# Fitting a nanobody to a CBM56 surface

How does a binder grip a surface where aromatic rings lie among amides and hydroxyls? The rings invite nonpolar packing, while polar groups need new hydrogen-bond partners once water is displaced. The strands and loops of this site, on a CBM56 domain-containing protein from Streptomyces, pose both demands at once. All structures and binding outcomes here come from prediction, and none has been measured.

Target sequence: MTSGSGTTIWFAPQGFQASFVTVQYRIDGGQPQNHFLSYDSADRRWELPVQVPAGATVTYFFHYQPTTQTSQITTPTYTWKAA

Starting nanobody (VHH): QVQLQESGGGLVQAGGSLRLSCAASGSGYSIIMMGWYRQAPGKEREFVAGITNGGSTKYADSVKGRFTISRDNDTVYLQMNSLKPEDTAVYYCAAWPSPRDDEDNYDHYWGQGTQVTVSS

Co-folded model of the target and the binder:
Amino acid sequence: MTSGSGTTIWFAPQGFQASFVTVQYRIDGGQPQNHFLSYDSADRRWELPVQVPAGATVTYFFHYQPTTQTSQITTPTYTWKAA
Amino acid sequence: QVQLQESGGGLVQAGGSLRLSCAASGSGYSIIMMGWYRQAPGKEREFVAGITNGGSTKYADSVKGRFTISRDNDTVYLQMNSLKPEDTAVYYCAAWPSPRDDEDNYDHYWGQGTQVTVSS
């Protein structure tokens, strides 16, 4: 899988499909935000638009369910700093 | 540990409505998502709807516009409208544990299920 952050948090499955994807993210170590992502068929990835202040640090990880199972997988935590 | 108890199932005519409820207990904390799955005879259990502790929702395509998930603290509800015979299944409540407490792969907590039967 691959992922990224900016004004849009995104998750691109590599070699599999997901039934759903959620993200937990924090801005500057603040309160956790838990949200489902939406699949964008044009970009072939799951996306969540977010409001990120300039200079903020976003930490985030994904929780997703592959279509082939009912158990979920948690990704490592990623860090991104907004310009 | 989380214990889930579903209620509200039953027999209803096509086009009708039912409201399912699921109460979570055991106060494991870190229940960041709750939701519903269903399993028809001879089929695999499938995701129906989910809701995060922040109110974000997701629905399976087959139920969009007909089903509404909602949550009040540790109780989740599924309002099912415009029911079809294809919705006949055992409906299971599910609760997702905290992602940071677990390894790479973990299961939901499951309820015992409640039968929904939609007659024509």
């Amino acid at each position: 899988m691959t992922s990224g952050s900016g004004t849009t948090i995104w998750f691109a499955p590599q070699g599999f499909q997901a039934s759903f994807v959620t993200v937990q993210y924090r801005i500057d170590g603040g309160q956790p935000q838990n949200h489902f992502l939406s699949y964008d068929s044009a970009d072939r990835r799951w996306e969540l638009p977010v409001q990120v202040p300039a200079g903020a640090t976003v930490t985030y990880f994904f929780h997703y369910q592959p279509t082939t199972q009912t158990s979920q997988i948690t990704t490592p935590t990623y860090t991104w700093k907004a310009a | 540990q989380v214990q889930l108890q579903e209620s509200g199932g039953g027999l209803v005519q096509a086009g009708g409505s039912l409201r399912l409820s699921c109460a979570a207990s055991g106060s494991g904390y870190s229940i960041i998502m709750m939701g519903w799955y269903r399993q028809a005879p001879g089929k695999e259990r499938e995701f129906v709807a989910g809701i995060t502790n922040g109110g974000s929702t997701k629905y399976a395509d087959s139920v969009k516009g007909r089903f509404t998930i909602s949550r009040d603290n540790d109780t989740v509800y599924l309002q099912m409208n415009s029911l079809k015979p294809e919705d006949t299944a055992v409906y299971y409540c599910a609760a997702w544990p905290s992602p940071r407490d677990d390894e790479d792969n973990y299961d939901h907590y499951w309820g015992q299920g409640t039968q929904v039967t939609v007659s024509s």

Numbering runs sequentially along each chain, without an antibody scheme. Each trial mutates the baseline, the best design so far, and is compared with it.

## The binder's CDR1 and CDR3 loops

Q: In trial 1, what does M to Q at position 33 in CDR1 do?

A: It is predicted to improve binding, and joins the baseline. Methionine rests against target F36. Glutamine keeps that contact and adds a hydrogen bond to target Q72, although binder W96 loses its bond to that residue and binder H108 its packing there. An amide of similar length plausibly suits this partly polar spot.

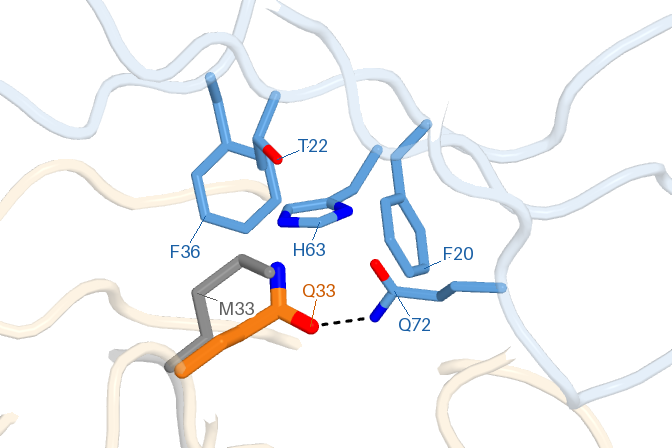
M to Q at position 33, with the old side chain gray, the new one orange and target residues, including T22, F36 and Q72, blue. Dashes in these pictures mark polar contacts in a single prediction; some don't hold up in repeat predictions, and the text doesn't count them.

Q: Trial 2 makes Y to F at position 106 in CDR3. What follows?

A: The modelled interface improves, and the mutation is kept. Tyrosine lies against target T74, whereas phenylalanine meets target H63 and Q72. Shedding the hydroxyl may let the ring settle without burying a polar group.

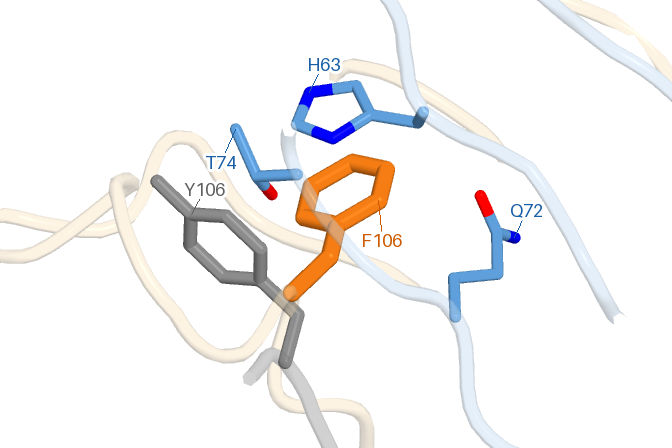
Y to F at position 106, beside target H63, Q72 and T74.

Q: How does trial 3 fare, with P to A at position 97 and D to S at position 107 in CDR3?

A: The pair is predicted to be helpful and is carried forward. Neither position touches the target steadily, before or after. Nearby, binder W96 gains packing and a hydrogen bond with target H63, and binder H108 bonds to the backbone of target T70, while some packing on target S71 and Q72 goes. The effect is probably indirect, through loop shape.

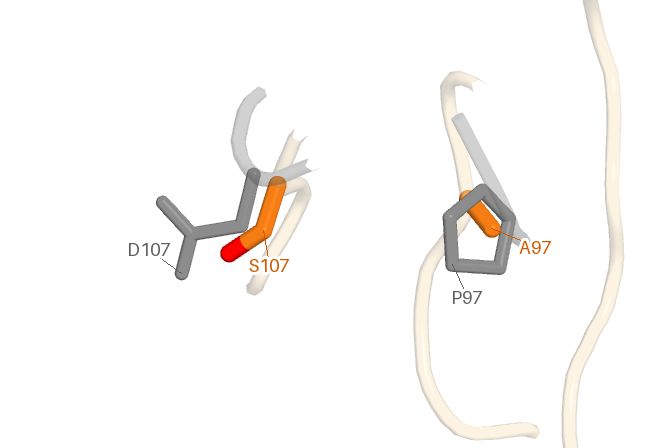
P to A at position 97 and D to S at position 107, with no target residue close enough to draw.

## CDR2 and the target strand around N34

Q: Trial 4 combines G to N at position 54, T to F at position 57 and K to I at position 58. What happens?

A: The predicted effect is positive, and all three enter the baseline. Where glycine has no steady contact, binder N54 packs against target Q33 and hydrogen-bonds to it and to the backbone of target N34. Position 57 still only grazes target F36. Isoleucine, like lysine, meets target F20, F36 and W46, but brings no charge to these rings. Either the new bonds or the more hydrophobic packing could contribute.

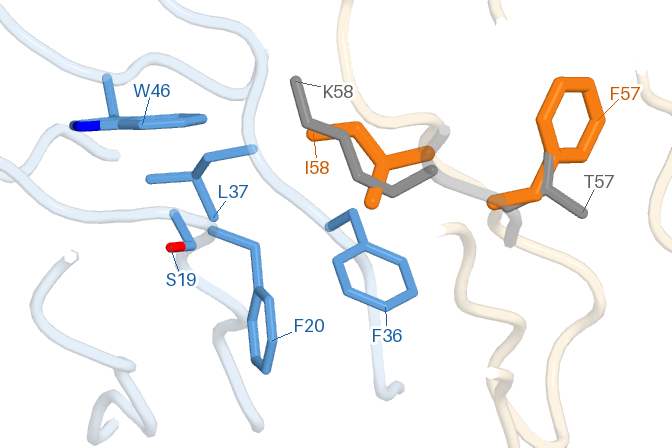
K to I at position 58 and T to F at position 57, with target F20, F36 and W46.

Q: What comes of trial 5, G to T at position 50 with T to S at position 52?

A: The modelled interface deteriorates sharply, and the binder sits differently. Binder T52 bonds to the backbone of target N34 and nestles against target N34, H35 and F36, while serine merely brushes target Q31. Position 50 trades a faint touch on target F36 for one on H35. Added bulk at 50 or the lost methyl at 52 could be responsible.

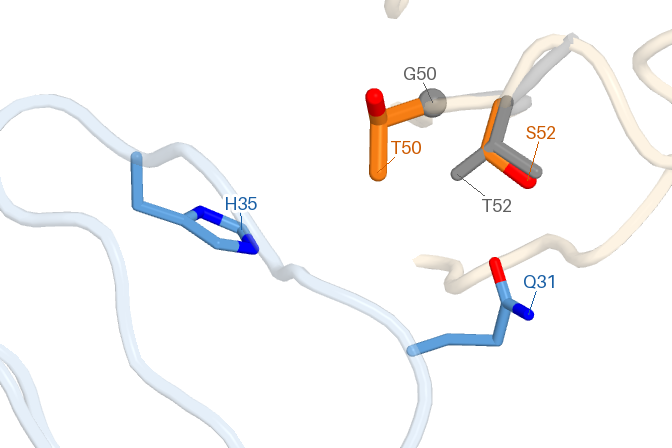
T to S at position 52 and G to T at position 50, superimposed, with target Q31 and H35.

Q: Trial 6 makes N to R at position 54. What is the effect?

A: It is predicted to impair binding greatly. Arginine still hydrogen-bonds to target Q33 but loses the bond to the backbone of target N34. Binder I32 and T52 also lose packing, and a new salt bridge from binder E103 to target R26 does not compensate. The long, charged side chain seems to disturb the fit along the strand.

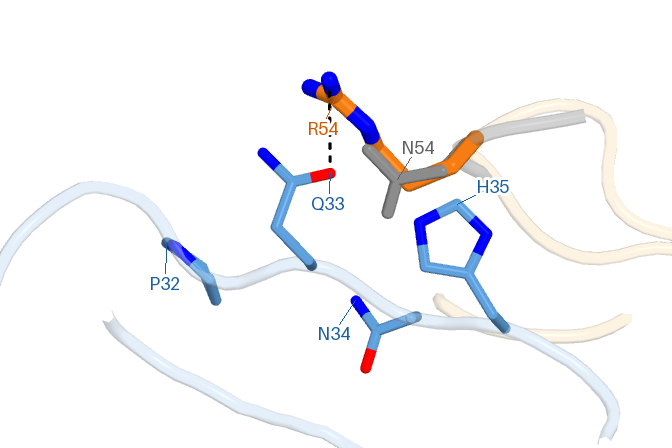
N to R at position 54, beside target P32 through H35.

Q: Trial 7 spans CDR2 and CDR3: T to L at position 52, W to N at position 96 and H to E at position 108. How does it fare?

A: The predicted effect is strongly negative, and the binder cannot be placed reliably. In the baseline, T52 holds the target strand, W96 engages target H63 and Q72, and H108 engages target T70 and Q72. Altering both loops plausibly removes support on both sides.

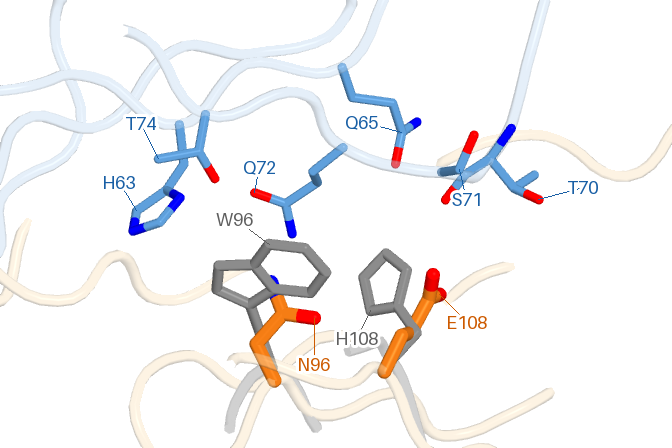
H to E at position 108 and W to N at position 96, overlaid on the baseline pose, with target H63, T70 and Q72.

Q: What about trial 8, with G to S at position 50, T to Y at position 52 and N to V at position 54?

A: The set is predicted to be very harmful. The binder shifts, with tyrosine lying against target Q31 and P32, and neither serine nor valine finding a steady partner. The bonds from positions 52 and 54 to the backbone of target N34 vanish, perhaps because a large ring cannot fit where threonine does.

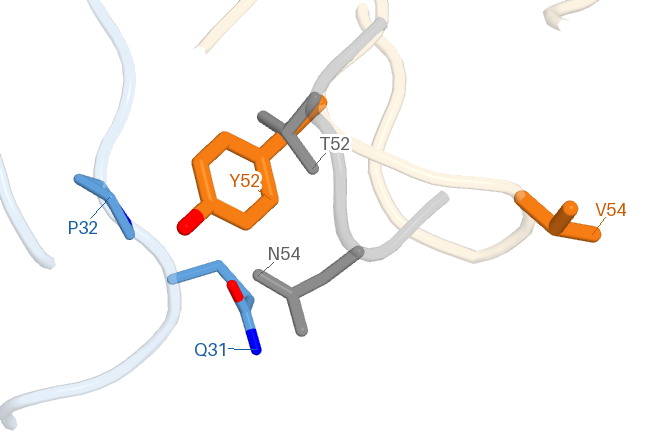
T to Y at position 52 and N to V at position 54, superimposed, with target Q31 and P32.

## The target's aromatic patch

Q: Trial 9 pairs I to V at position 51 with I to Y at position 58. What results?

A: The pair is predicted to be harmless but brings no gain, so the baseline stands. Position 51 only skims target F36 either way. Tyrosine covers target F20, F36 and W46 as isoleucine does, suggesting room for a ring.

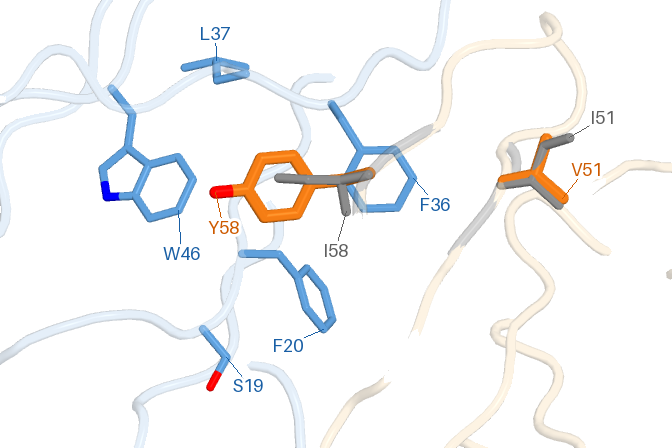
I to Y at position 58 and I to V at position 51, with target F20, F36 and W46.

Q: And I to T at position 58, in trial 10?

A: Predicted binding is about unchanged, and isoleucine stays. The smaller, more polar threonine reaches target F36 but no longer F20 or W46. Full coverage of the patch from this position appears dispensable.

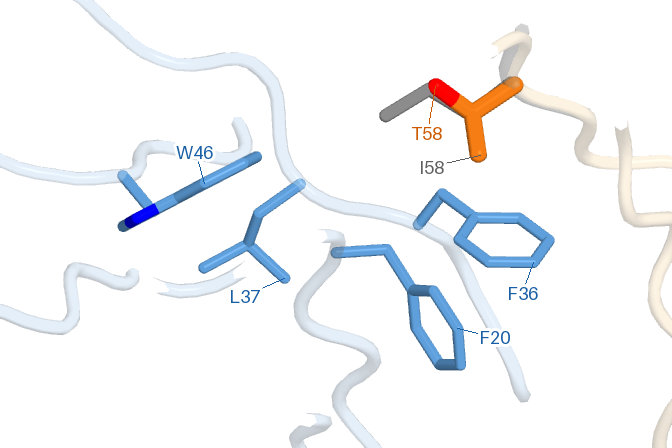
I to T at position 58, beside target F20, F36, L37 and W46.

## The target strand and the surrounding binder loops

Q: Trial 11 brings I to T at position 51, N to D at position 54 and S to D at position 56. What happens?

A: The modelled interface deteriorates. Binder D54 keeps the bond to the backbone of target N34 but loses the one to target Q33. Binder D56 retains serine's bond to the backbone of target F36 and adds one to target H35. The cost may lie in partly burying carboxylates, or in making position 51 polar.

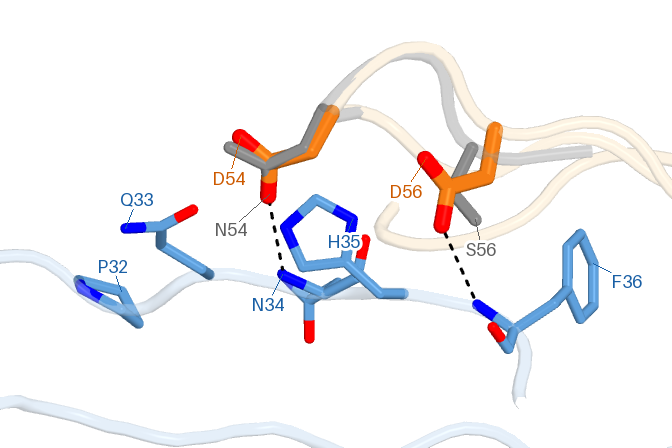
N to D at position 54 and S to D at position 56, with target P32 through F36.

Q: What does I to L at position 32 in CDR1 do in trial 12?

A: It is predicted to be very harmful. Both isomers lean on target N34, and binder N54 even gains contact with that residue. The contacts do not explain this result.

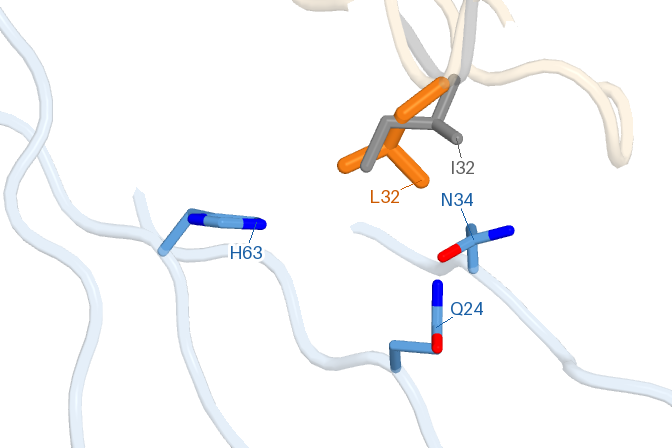
I to L at position 32, beside target Q24, N34 and H63.

Q: Trial 13 makes T to L at position 52 alone. What follows?

A: The predicted effect is strongly negative, with no dependable binding arrangement. Leucine is larger than threonine and lacks its hydroxyl, so it probably cannot reproduce the snug, hydrogen-bonded fit at target N34. This mutation alone could account for trial 7, leaving that trial's CDR3 mutations unjudged.

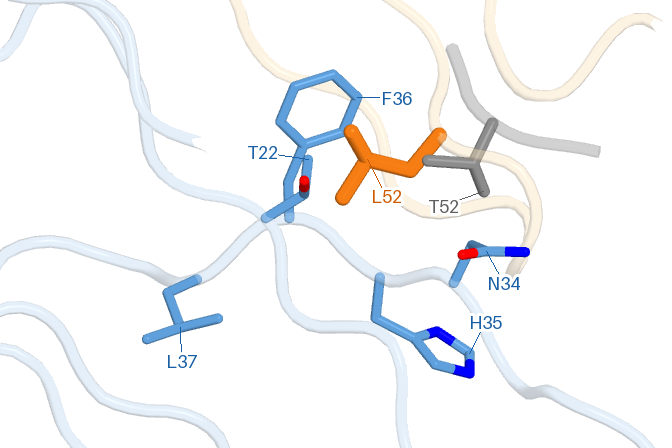
T to L at position 52, overlaid on the baseline pose, with target N34, H35 and F36.

Q: How does trial 14 fare, with G to E at position 50, S to D at position 56 and H to Y at position 108?

A: It is predicted to impair binding severely, and the binder's placement is uncertain. In the baseline, G50 and S56 sit by target F36, and H108 bonds to target T70 and Q72. Crowding acids near an aromatic ring is a possible cause, but the tyrosine's effect cannot be separated.

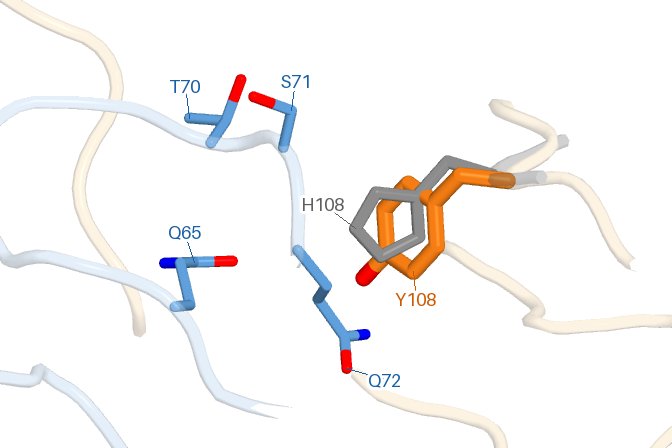
H to Y at position 108, overlaid on the baseline pose, with target Q65, T70, S71 and Q72.

Q: Trial 15 combines I to E at position 32, I to N at position 51 and S to G at position 56. What results?

A: The combination is predicted to be very harmful, and no trustworthy complex emerges. It puts a charge where isoleucine meets target N34, makes position 51 polar, and removes the serine side chain beside target H35. Any of these could matter.

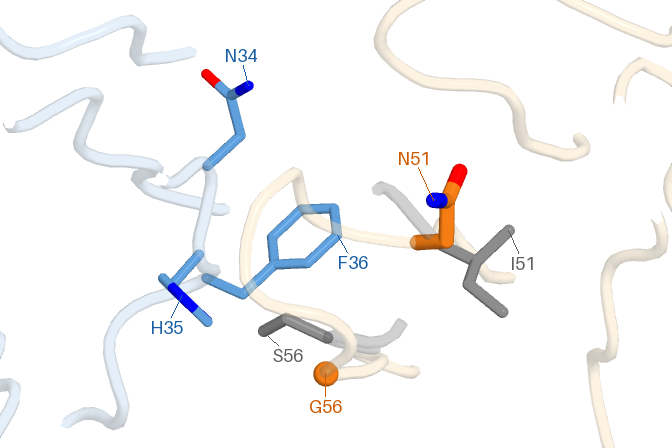
S to G at position 56 and I to N at position 51, overlaid on the baseline pose, with target N34, H35 and F36.

Q: What comes of trial 16, N to D at position 54 with H to V at position 108?

A: The predicted effect is negative. Aspartate bonds to target N34 but again loses the bond to target Q33. Valine still touches target Q72 but lacks histidine's hydrogen bonds to it and to the backbone of target T70. Lost polar pairing at either position may be responsible.

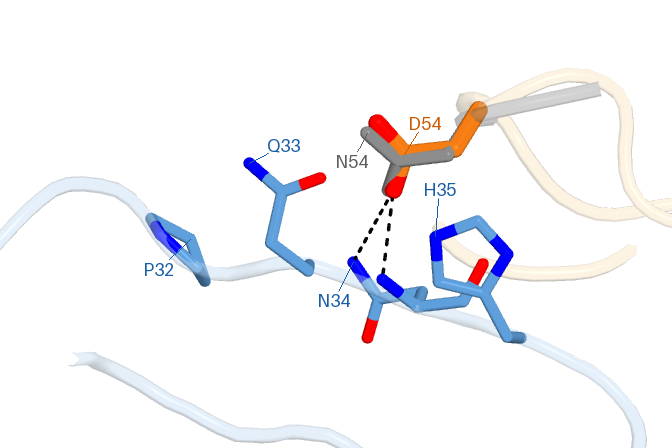
N to D at position 54, beside target P32 through H35.

Q: Trial 17 makes N to L at position 54, S to I at position 56 and I to V at position 58. What is the effect?

A: The set is predicted to impair binding greatly, leaving the binder without a reliable placement. Hydrocarbon side chains replace the polar residues that bond to target Q33, N34 and F36. Since position 58 tolerates threonine, the mutations at 54 and 56 are likelier causes than the valine.

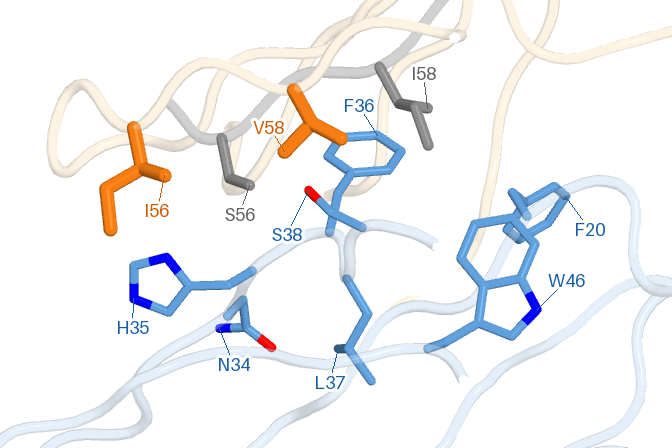
I to V at position 58 and S to I at position 56, overlaid on the baseline pose, with target F20, H35, F36 and W46.

## The whole interface

The best design is the baseline from trial 4, carrying all the mutations of trials 1 to 4. Its interface is confidently modelled and is predicted to be far better than the starting one.

Final sequence: QVQLQESGGGLVQAGGSLRLSCAASGSGYSIIQMGWYRQAPGKEREFVAGITNNGSFIYADSVKGRFTISRDNDTVYLQMNSLKPEDTAVYYCAAWASPRDDEDNFSHYWGQGTQVTVSS

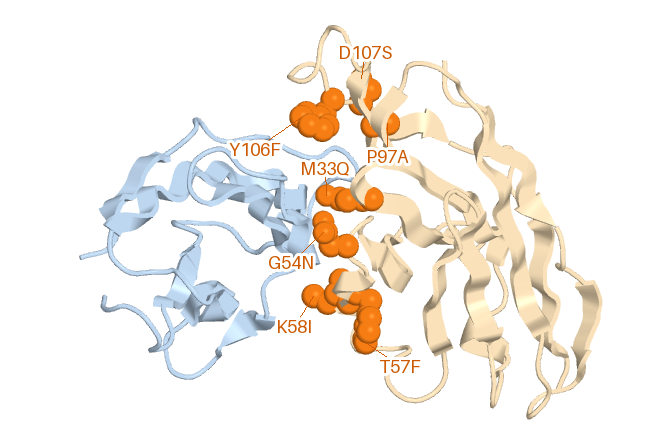
The final complex, with the target pale blue, the binder pale orange and side chains that differ from the start as orange spheres.

The predictions favor small, neutral, polar CDR2 residues along the target strand from Q33 to F36: binder T52, N54 and S56 bond to its backbone, and binder N53 to target N34. In CDR1 they favor isoleucine at 32 and glutamine at 33, which reaches target T22 and Q72. In CDR3, the rings of W96, F106 and H108 together cover target H63, T70 and Q72, with A97 and S107 possibly shaping the loop. Framework Y37 bonds to target Q65, and framework F47 rests on target F20. Binder position 58 is permissive, accepting isoleucine, tyrosine or threonine.

The predictions disfavor leucine at binder position 32 or 52 and arginine at 54. Less certainly, because those mutations come in groups, they also argue against enlarging binder G50, replacing binder H108, or putting acidic or purely hydrophobic side chains at 54 and 56.